Interviewer: The target is a ferredoxin from Rhodospirillaceae: MTDRAIYPADLATACTKKAGQKYQPSNGTEGWCFIEAWCVDCARDAAHRADPALGDGCAILATTMALRVDDEDYPIEWQFGPDGQPRCTAFTAEGMPERCHHTDDLFGGGS

The starting design is a 70-residue minibinder: GIIELILKVEKYGFNIWFFDYLIELIEKYIEKIKKAKSKDKKEAKKIIKELIRVIEKILKKVLKVLEKKQ

Predicted complex (target, then binder):
Amino acid sequence: MTDRAIYPADLATACTKKAGQKYQPSNGTEGWCFIEAWCVDCARDAAHRADPALGDGCAILATTMALRVDDEDYPIEWQFGPDGQPRCTAFTAEGMPERCHHTDDLFGGGS
Amino acid sequence: GIIELILKVEKYGFNIWFFDYLIELIEKYIEKIKKAKSKDKKEAKKIIKELIRVIEKILKKVLKVLEKKQ
Repeated sequence: MTDRAIYPADLATACTKKAGQKYQPSNGTEGWCFIEAWCVDCARDAAHRADPALGDGCAILATTMALRVDDEDYPIEWQFGPDGQPRCTAFTAEGMPERCHHTDDLFGGGS
Repeated sequence: GIIELILKVEKYGFNIWFFDYLIELIEKYIEKIKKAKSKDKKEAKKIIKELIRVIEKILKKVLKVLEKKQ
């Protein structure tokens, strides 16, 4: 399933050979696409989302902003997946229970 | 403040995508400020102060990573 996909299918196919290799966005627009696909739903960035000025955000995100991809300390968590799409392997979904009949629909219309 | 932080981060040689990311963040906030200014100048000033604090927070986190590598 590629609902967090940020690459067109042809580019993703070309990148399947890079599976497991570290991923760094090529420009700021790609970086924002990745953040919006992964980090905005990630528990690791929740404090920053709640208070952008004071909340501590995801340390992996901060490190990918600071270091070059060829740095040995660059986070492996940002990598190409088996489908060639960039992914964060540390992604932790926050907050919303999966749909379930006894705790249904915490946010009402947002299913 | 921000200028000093940017100069410190620049000394380490930051990523091109991070620079572009900051520019796009500023552009997103400018759109919020324009919309607020048309309705409520007090809200626009609040959003400007938020932008400054957010940029400082991001720069401080990035700098902390860079300094730890030393």

How does it sit?

Designer: Every structure and outcome here is a computed prediction, not a measurement. The binder's second helix lays W17 among target residues including P25, T64, M65 and W78, while its Y21, E24, L25 and K28 gather around target W32. Its third helix runs along the target from P52 to D73.

Interviewer: The first step pairs F18L with E50D. Would that improve the working design?

Designer: No, it's predicted to be a lateral change. In the second helix, leucine rests against target M65 as phenylalanine does, so the ring may be dispensable. Binder position 50, in the third helix, goes from grazing target P52 to grazing A53. Neither swap is kept.

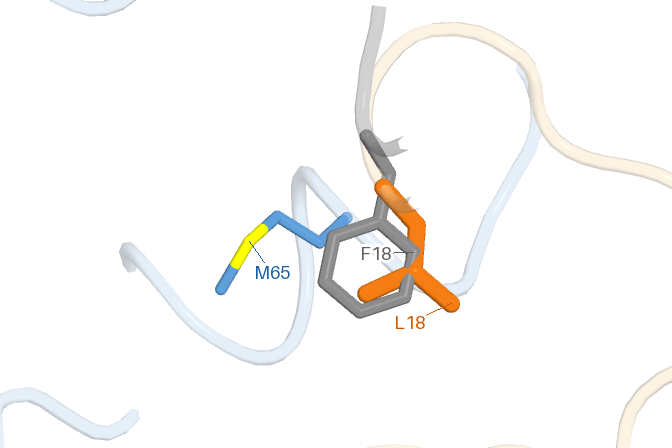
F18L beside target M65, with the old side chain gray, the new one orange and target residues blue. Dashes in these pictures mark polar contacts in a single prediction; a bond that most other predictions lack is treated as absent in the text.

Interviewer: Is the effect of V65N on affinity positive, negative or null?

Designer: Negative, as modelled. This third-helix valine lies against target T63, A66 and L67. Asparagine adds a hydrogen bond to T63 but loses L67, suggesting that nonpolar contact is worth more here.

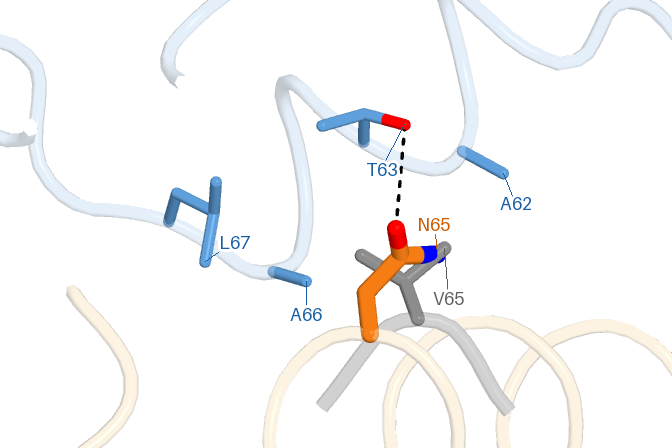
V65N with target A62, T63, A66 and L67.

Interviewer: Evaluate V62Y: better binder, worse or equivalent?

Designer: Predicted to be far worse. The valine, also in the third helix, nestles against target M65 and A66. Tyrosine may be too bulky for that space, though the variant has no reliable placement to inspect.

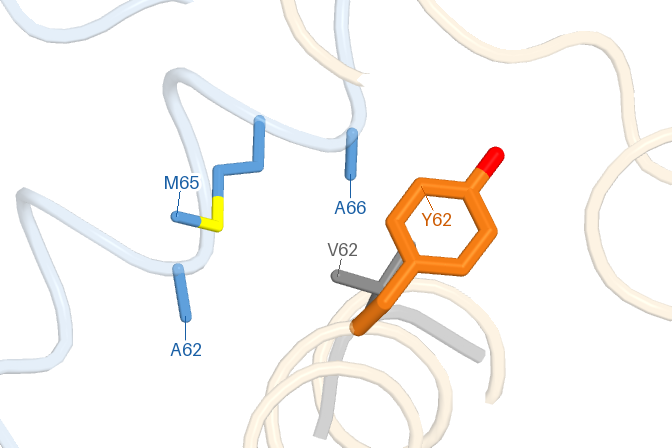
V62Y with target A62, M65 and A66.

Interviewer: Is the binder improved by K69W?

Designer: It appears not; predicted binding worsens. Near the binder's end, lysine touches target L67 and forms salt bridges with D71 and D73. How the variant docks is uncertain, but losing a positive charge beside those acids is a likely cost.

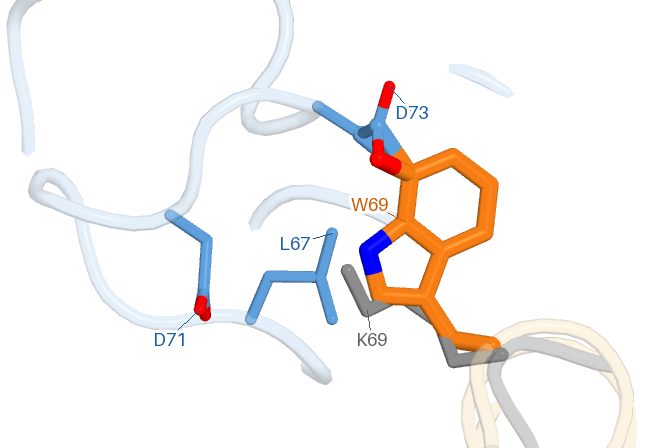
K69W with target L67, D71 and D73.

Interviewer: Would adopting W17D improve our hit?

Designer: No, a large setback is predicted. The tryptophan spans target Q24, P25, N27, G31, T64, M65 and W78, and hydrogen-bonds to the T64 backbone. Aspartate yields no dependable arrangement; it probably leaves that pocket unfilled and puts a charge where the ring belongs.

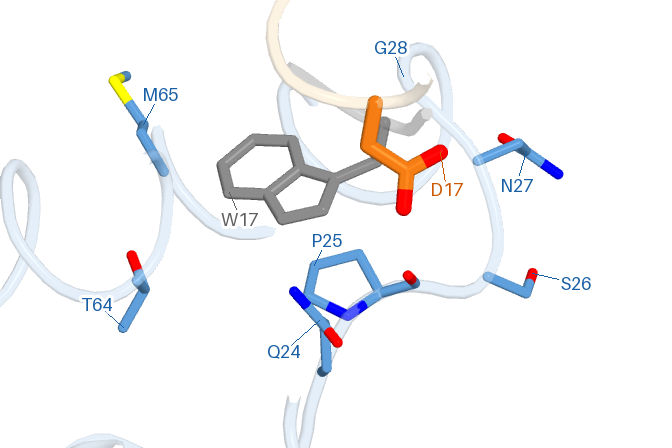
W17D with target Q24, P25, N27, T64 and M65.

Interviewer: What effect do D20Y and E50D together have on affinity?

Designer: A negative one, by prediction. Binder D20, in the second helix, meets target G28, while binder E50 only skims target P52. The new contacts are unresolved. I suspect the bulky tyrosine, since E50D also appears in the neutral first step, but neither swap is isolated.

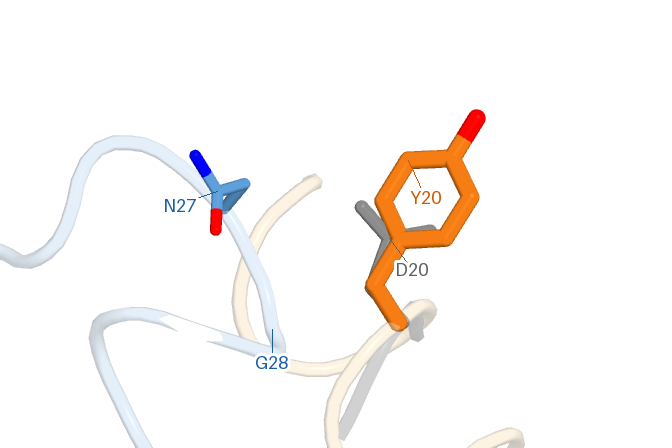
D20Y with target N27 and G28.

Interviewer: How does W17I rate: better, worse or equivalent?

Designer: A worse binder, as computed. No trustworthy complex emerges, but isoleucine is nonpolar, so that property alone seems insufficient. It lacks tryptophan's broad face and the ring NH that can bond to target T64.

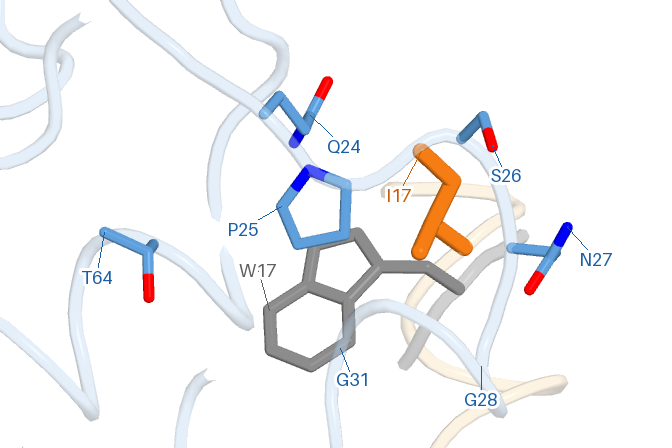
W17I with target Q24, P25, N27, G31 and T64.

Interviewer: Does W17N improve the binder?

Designer: Apparently not; modelled binding weakens. Asparagine can donate a hydrogen bond, but is probably too small to cover the target pocket around P25 and T64. Its actual placement is unclear.

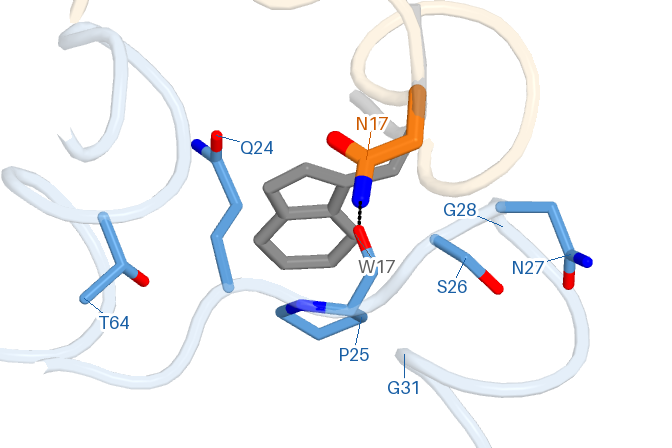
W17N with target Q24, P25, N27, G31 and T64.

Interviewer: Would the L25Q variant be an advance on the working design?

Designer: No, an expected setback. Leucine presses against target W32, which glutamine hardly reaches. Binder Y21 also loses its backbone hydrogen bond to W32, and binder E24 its contact with the ring. That aromatic surface seems to need a nonpolar partner at this position.

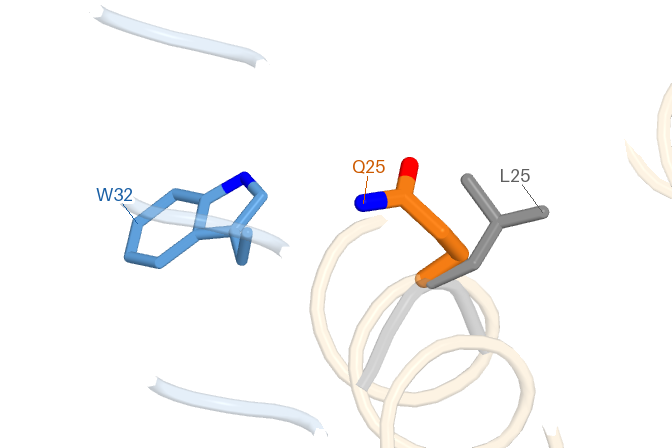
L25Q with target W32.

Interviewer: Is W17L positive, negative or null for affinity?

Designer: Negative in the prediction, with no settled binding geometry. Leucine, like isoleucine, probably cannot reproduce tryptophan's reach across the target pocket, and its side chain cannot hydrogen-bond. The working design is still the starting sequence.

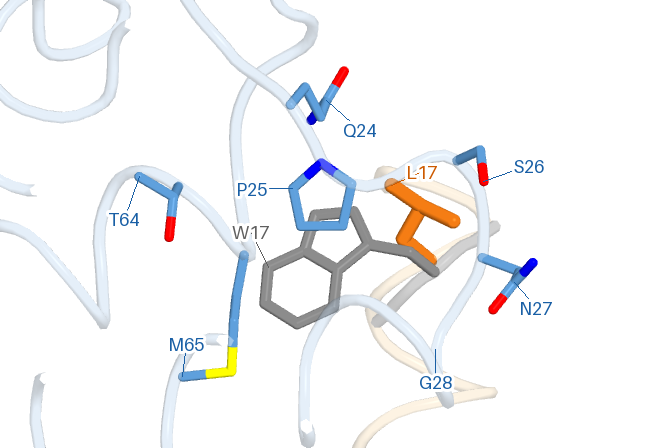
W17L with target Q24, P25, N27, T64 and M65.

Interviewer: Evaluate D20E: better, worse or equivalent?

Designer: A better binder, as predicted. Aspartate simply touches target G28; glutamate hydrogen-bonds to its backbone and leans on target N27. The extra methylene plausibly supplies the reach. Binder W17 loses some packing with target T64, and binder K28 its salt bridge to target E36, but E20 joins the working design.

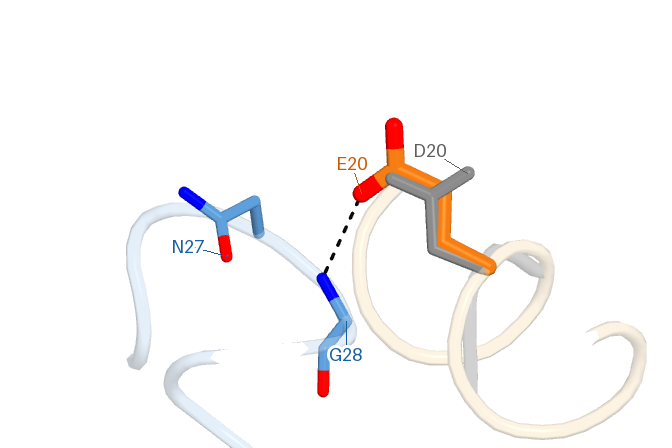
D20E with target N27 and G28.

Interviewer: Is that design improved by K37A?

Designer: It appears not; predicted binding is about unchanged. At this site farther along the second helix, neither residue keeps in contact with the target. Lysine stays.

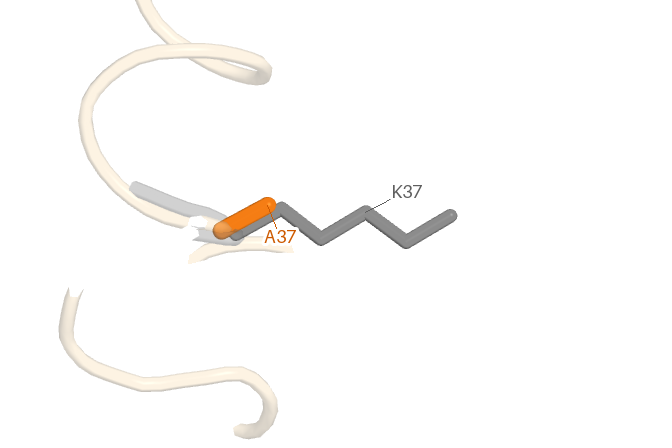
K37A, with no target residue near enough to draw.

Interviewer: Would taking N15T with E24Q improve our hit?

Designer: Yes, a computed improvement. In the binder's loop, N15 hydrogen-bonds to target Q24 and the backbones of T64, M65 and L67, whereas threonine only brushes that region. At binder position 24, glutamine retains glutamate's hydrogen bonds to target T29 and contact with W32, and adds G28. Binder W17 also gains packing against target I35 and T64. The tryptophan may seat better, but neither swap can take the credit alone. Both carry forward.

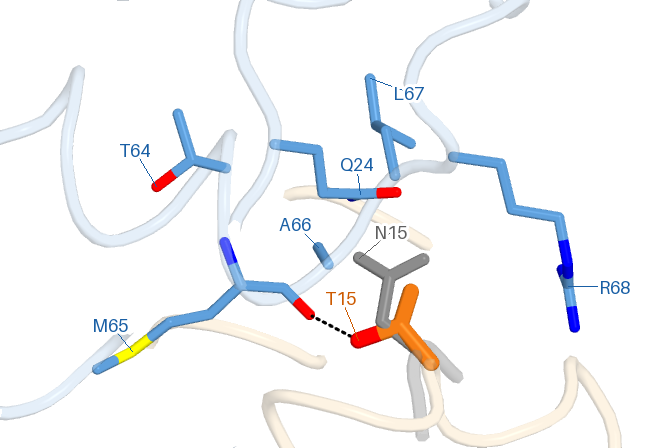
N15T with target Q24 and T64 through R68.

Interviewer: Is the effect of I52E positive, negative or null?

Designer: Null, as modelled. Neither side chain at this third-helix position engages the target steadily, which may be why the added charge matters little. Isoleucine remains.

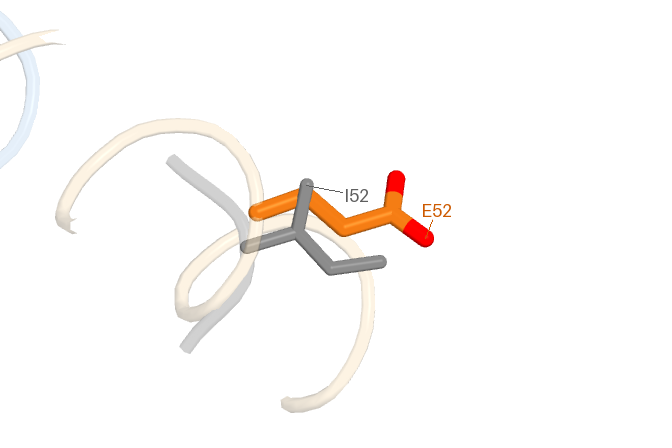
I52E, with no target residue within drawing range.

Interviewer: Does F14M make a better, worse or equivalent binder?

Designer: Equivalent, by prediction. The loop phenylalanine grazes target R68, and methionine finds no lasting partner. Binder K28 regains its salt bridge to target E36, while binder W17 and E20 lose some packing, so the shifts may cancel. The swap is left out.

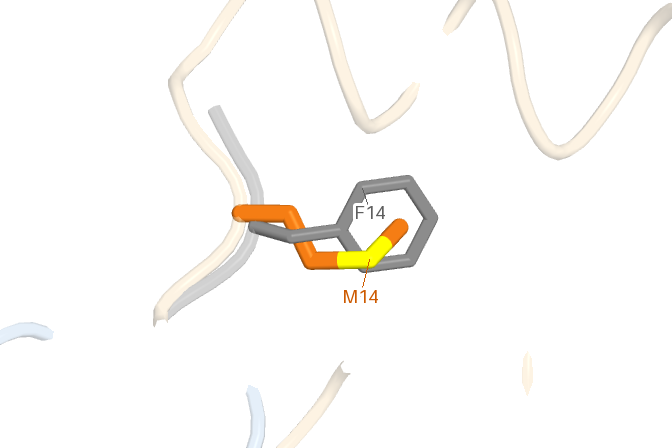
F14M, with no target residue close enough to show.

Interviewer: Is the binder improved by V65I?

Designer: It appears so; predicted binding strengthens. Isoleucine keeps valine's contacts with target T63, A66 and L67 and extends to A62. Together with the asparagine result, that suggests this patch rewards nonpolar coverage. There are shifts elsewhere too: binder K57 trades its links to target L54 and D56 for hydrogen bonds to H48 and the P52 and G55 backbones, and binder V62 loses target M65. I65 is kept.

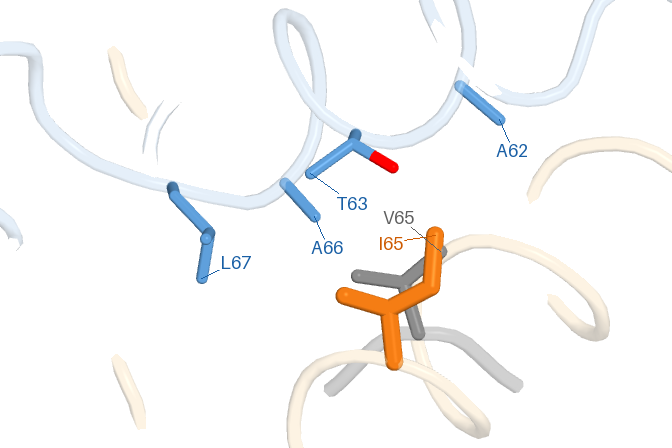
V65I with target A62, T63, A66 and L67.

Interviewer: Would E20A with Y21Q improve on the working design?

Designer: No, the predicted setback is large. Alanine gives up glutamate's contact with target N27 and hydrogen bond to G28. Tyrosine lies against target W32, I35 and M65, of which glutamine retains only M65. Binder Q24 also loses its hydrogen bonds to target T29. The second helix seems to loosen, though the blame can't be divided between the swaps. Neither is kept.

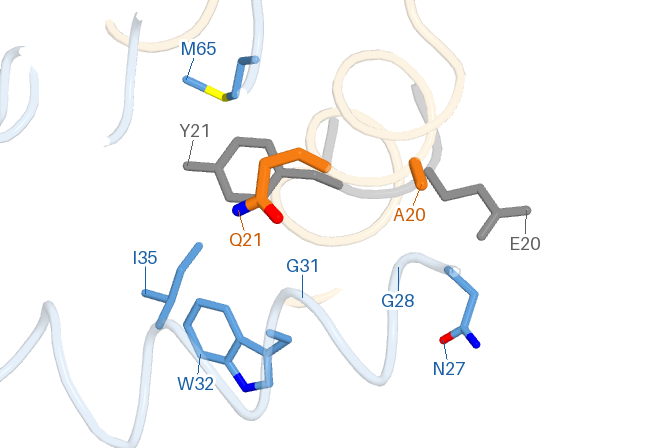
Y21Q and E20A with target N27, G28, W32, I35 and M65.

Interviewer: Which design comes out best overall?

Designer: The one carrying N15T, D20E, E24Q and V65I, predicted to bind far better than the start, with a confidently modelled interface: GIIELILKVEKYGFTIWFFEYLIQLIEKYIEKIKKAKSKDKKEAKKIIKELIRVIEKILKKVLKILEKKQ

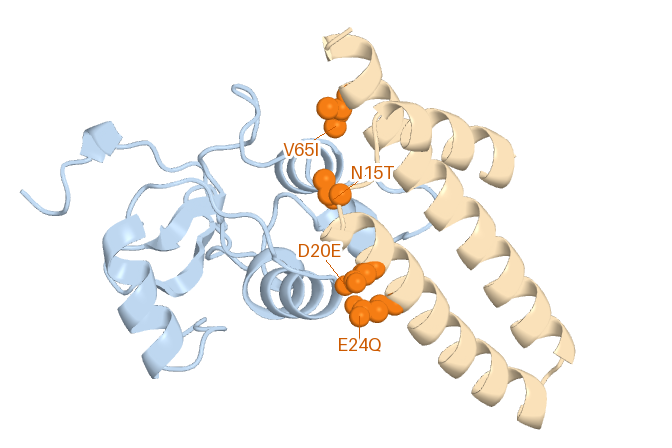
The final complex, with the target pale blue, the binder pale orange and side chains that differ from the start as orange spheres.

Interviewer: So what does this target want from a binder?

Designer: On the binder's second helix, the predictions favor tryptophan at 17, filling the pocket and bonding to the target T64 backbone, and glutamate at 20, reaching target G28. Around target W32 they favor leucine at 25 and probably tyrosine at 21, though that is only changed alongside position 20. Threonine at 15 and glutamine at 24 are supported as a pair.

On the third helix, they favor a compact nonpolar residue at 62, the slightly larger isoleucine at 65, and lysine at 69 facing target D71 and D73. They argue against shrinking binder W17, placing polar amides at 25 or 65, or putting large aromatics at 62 or 69. Swaps with little or no target contact, at binder positions 14, 37 and 52, leave predicted binding about where it is.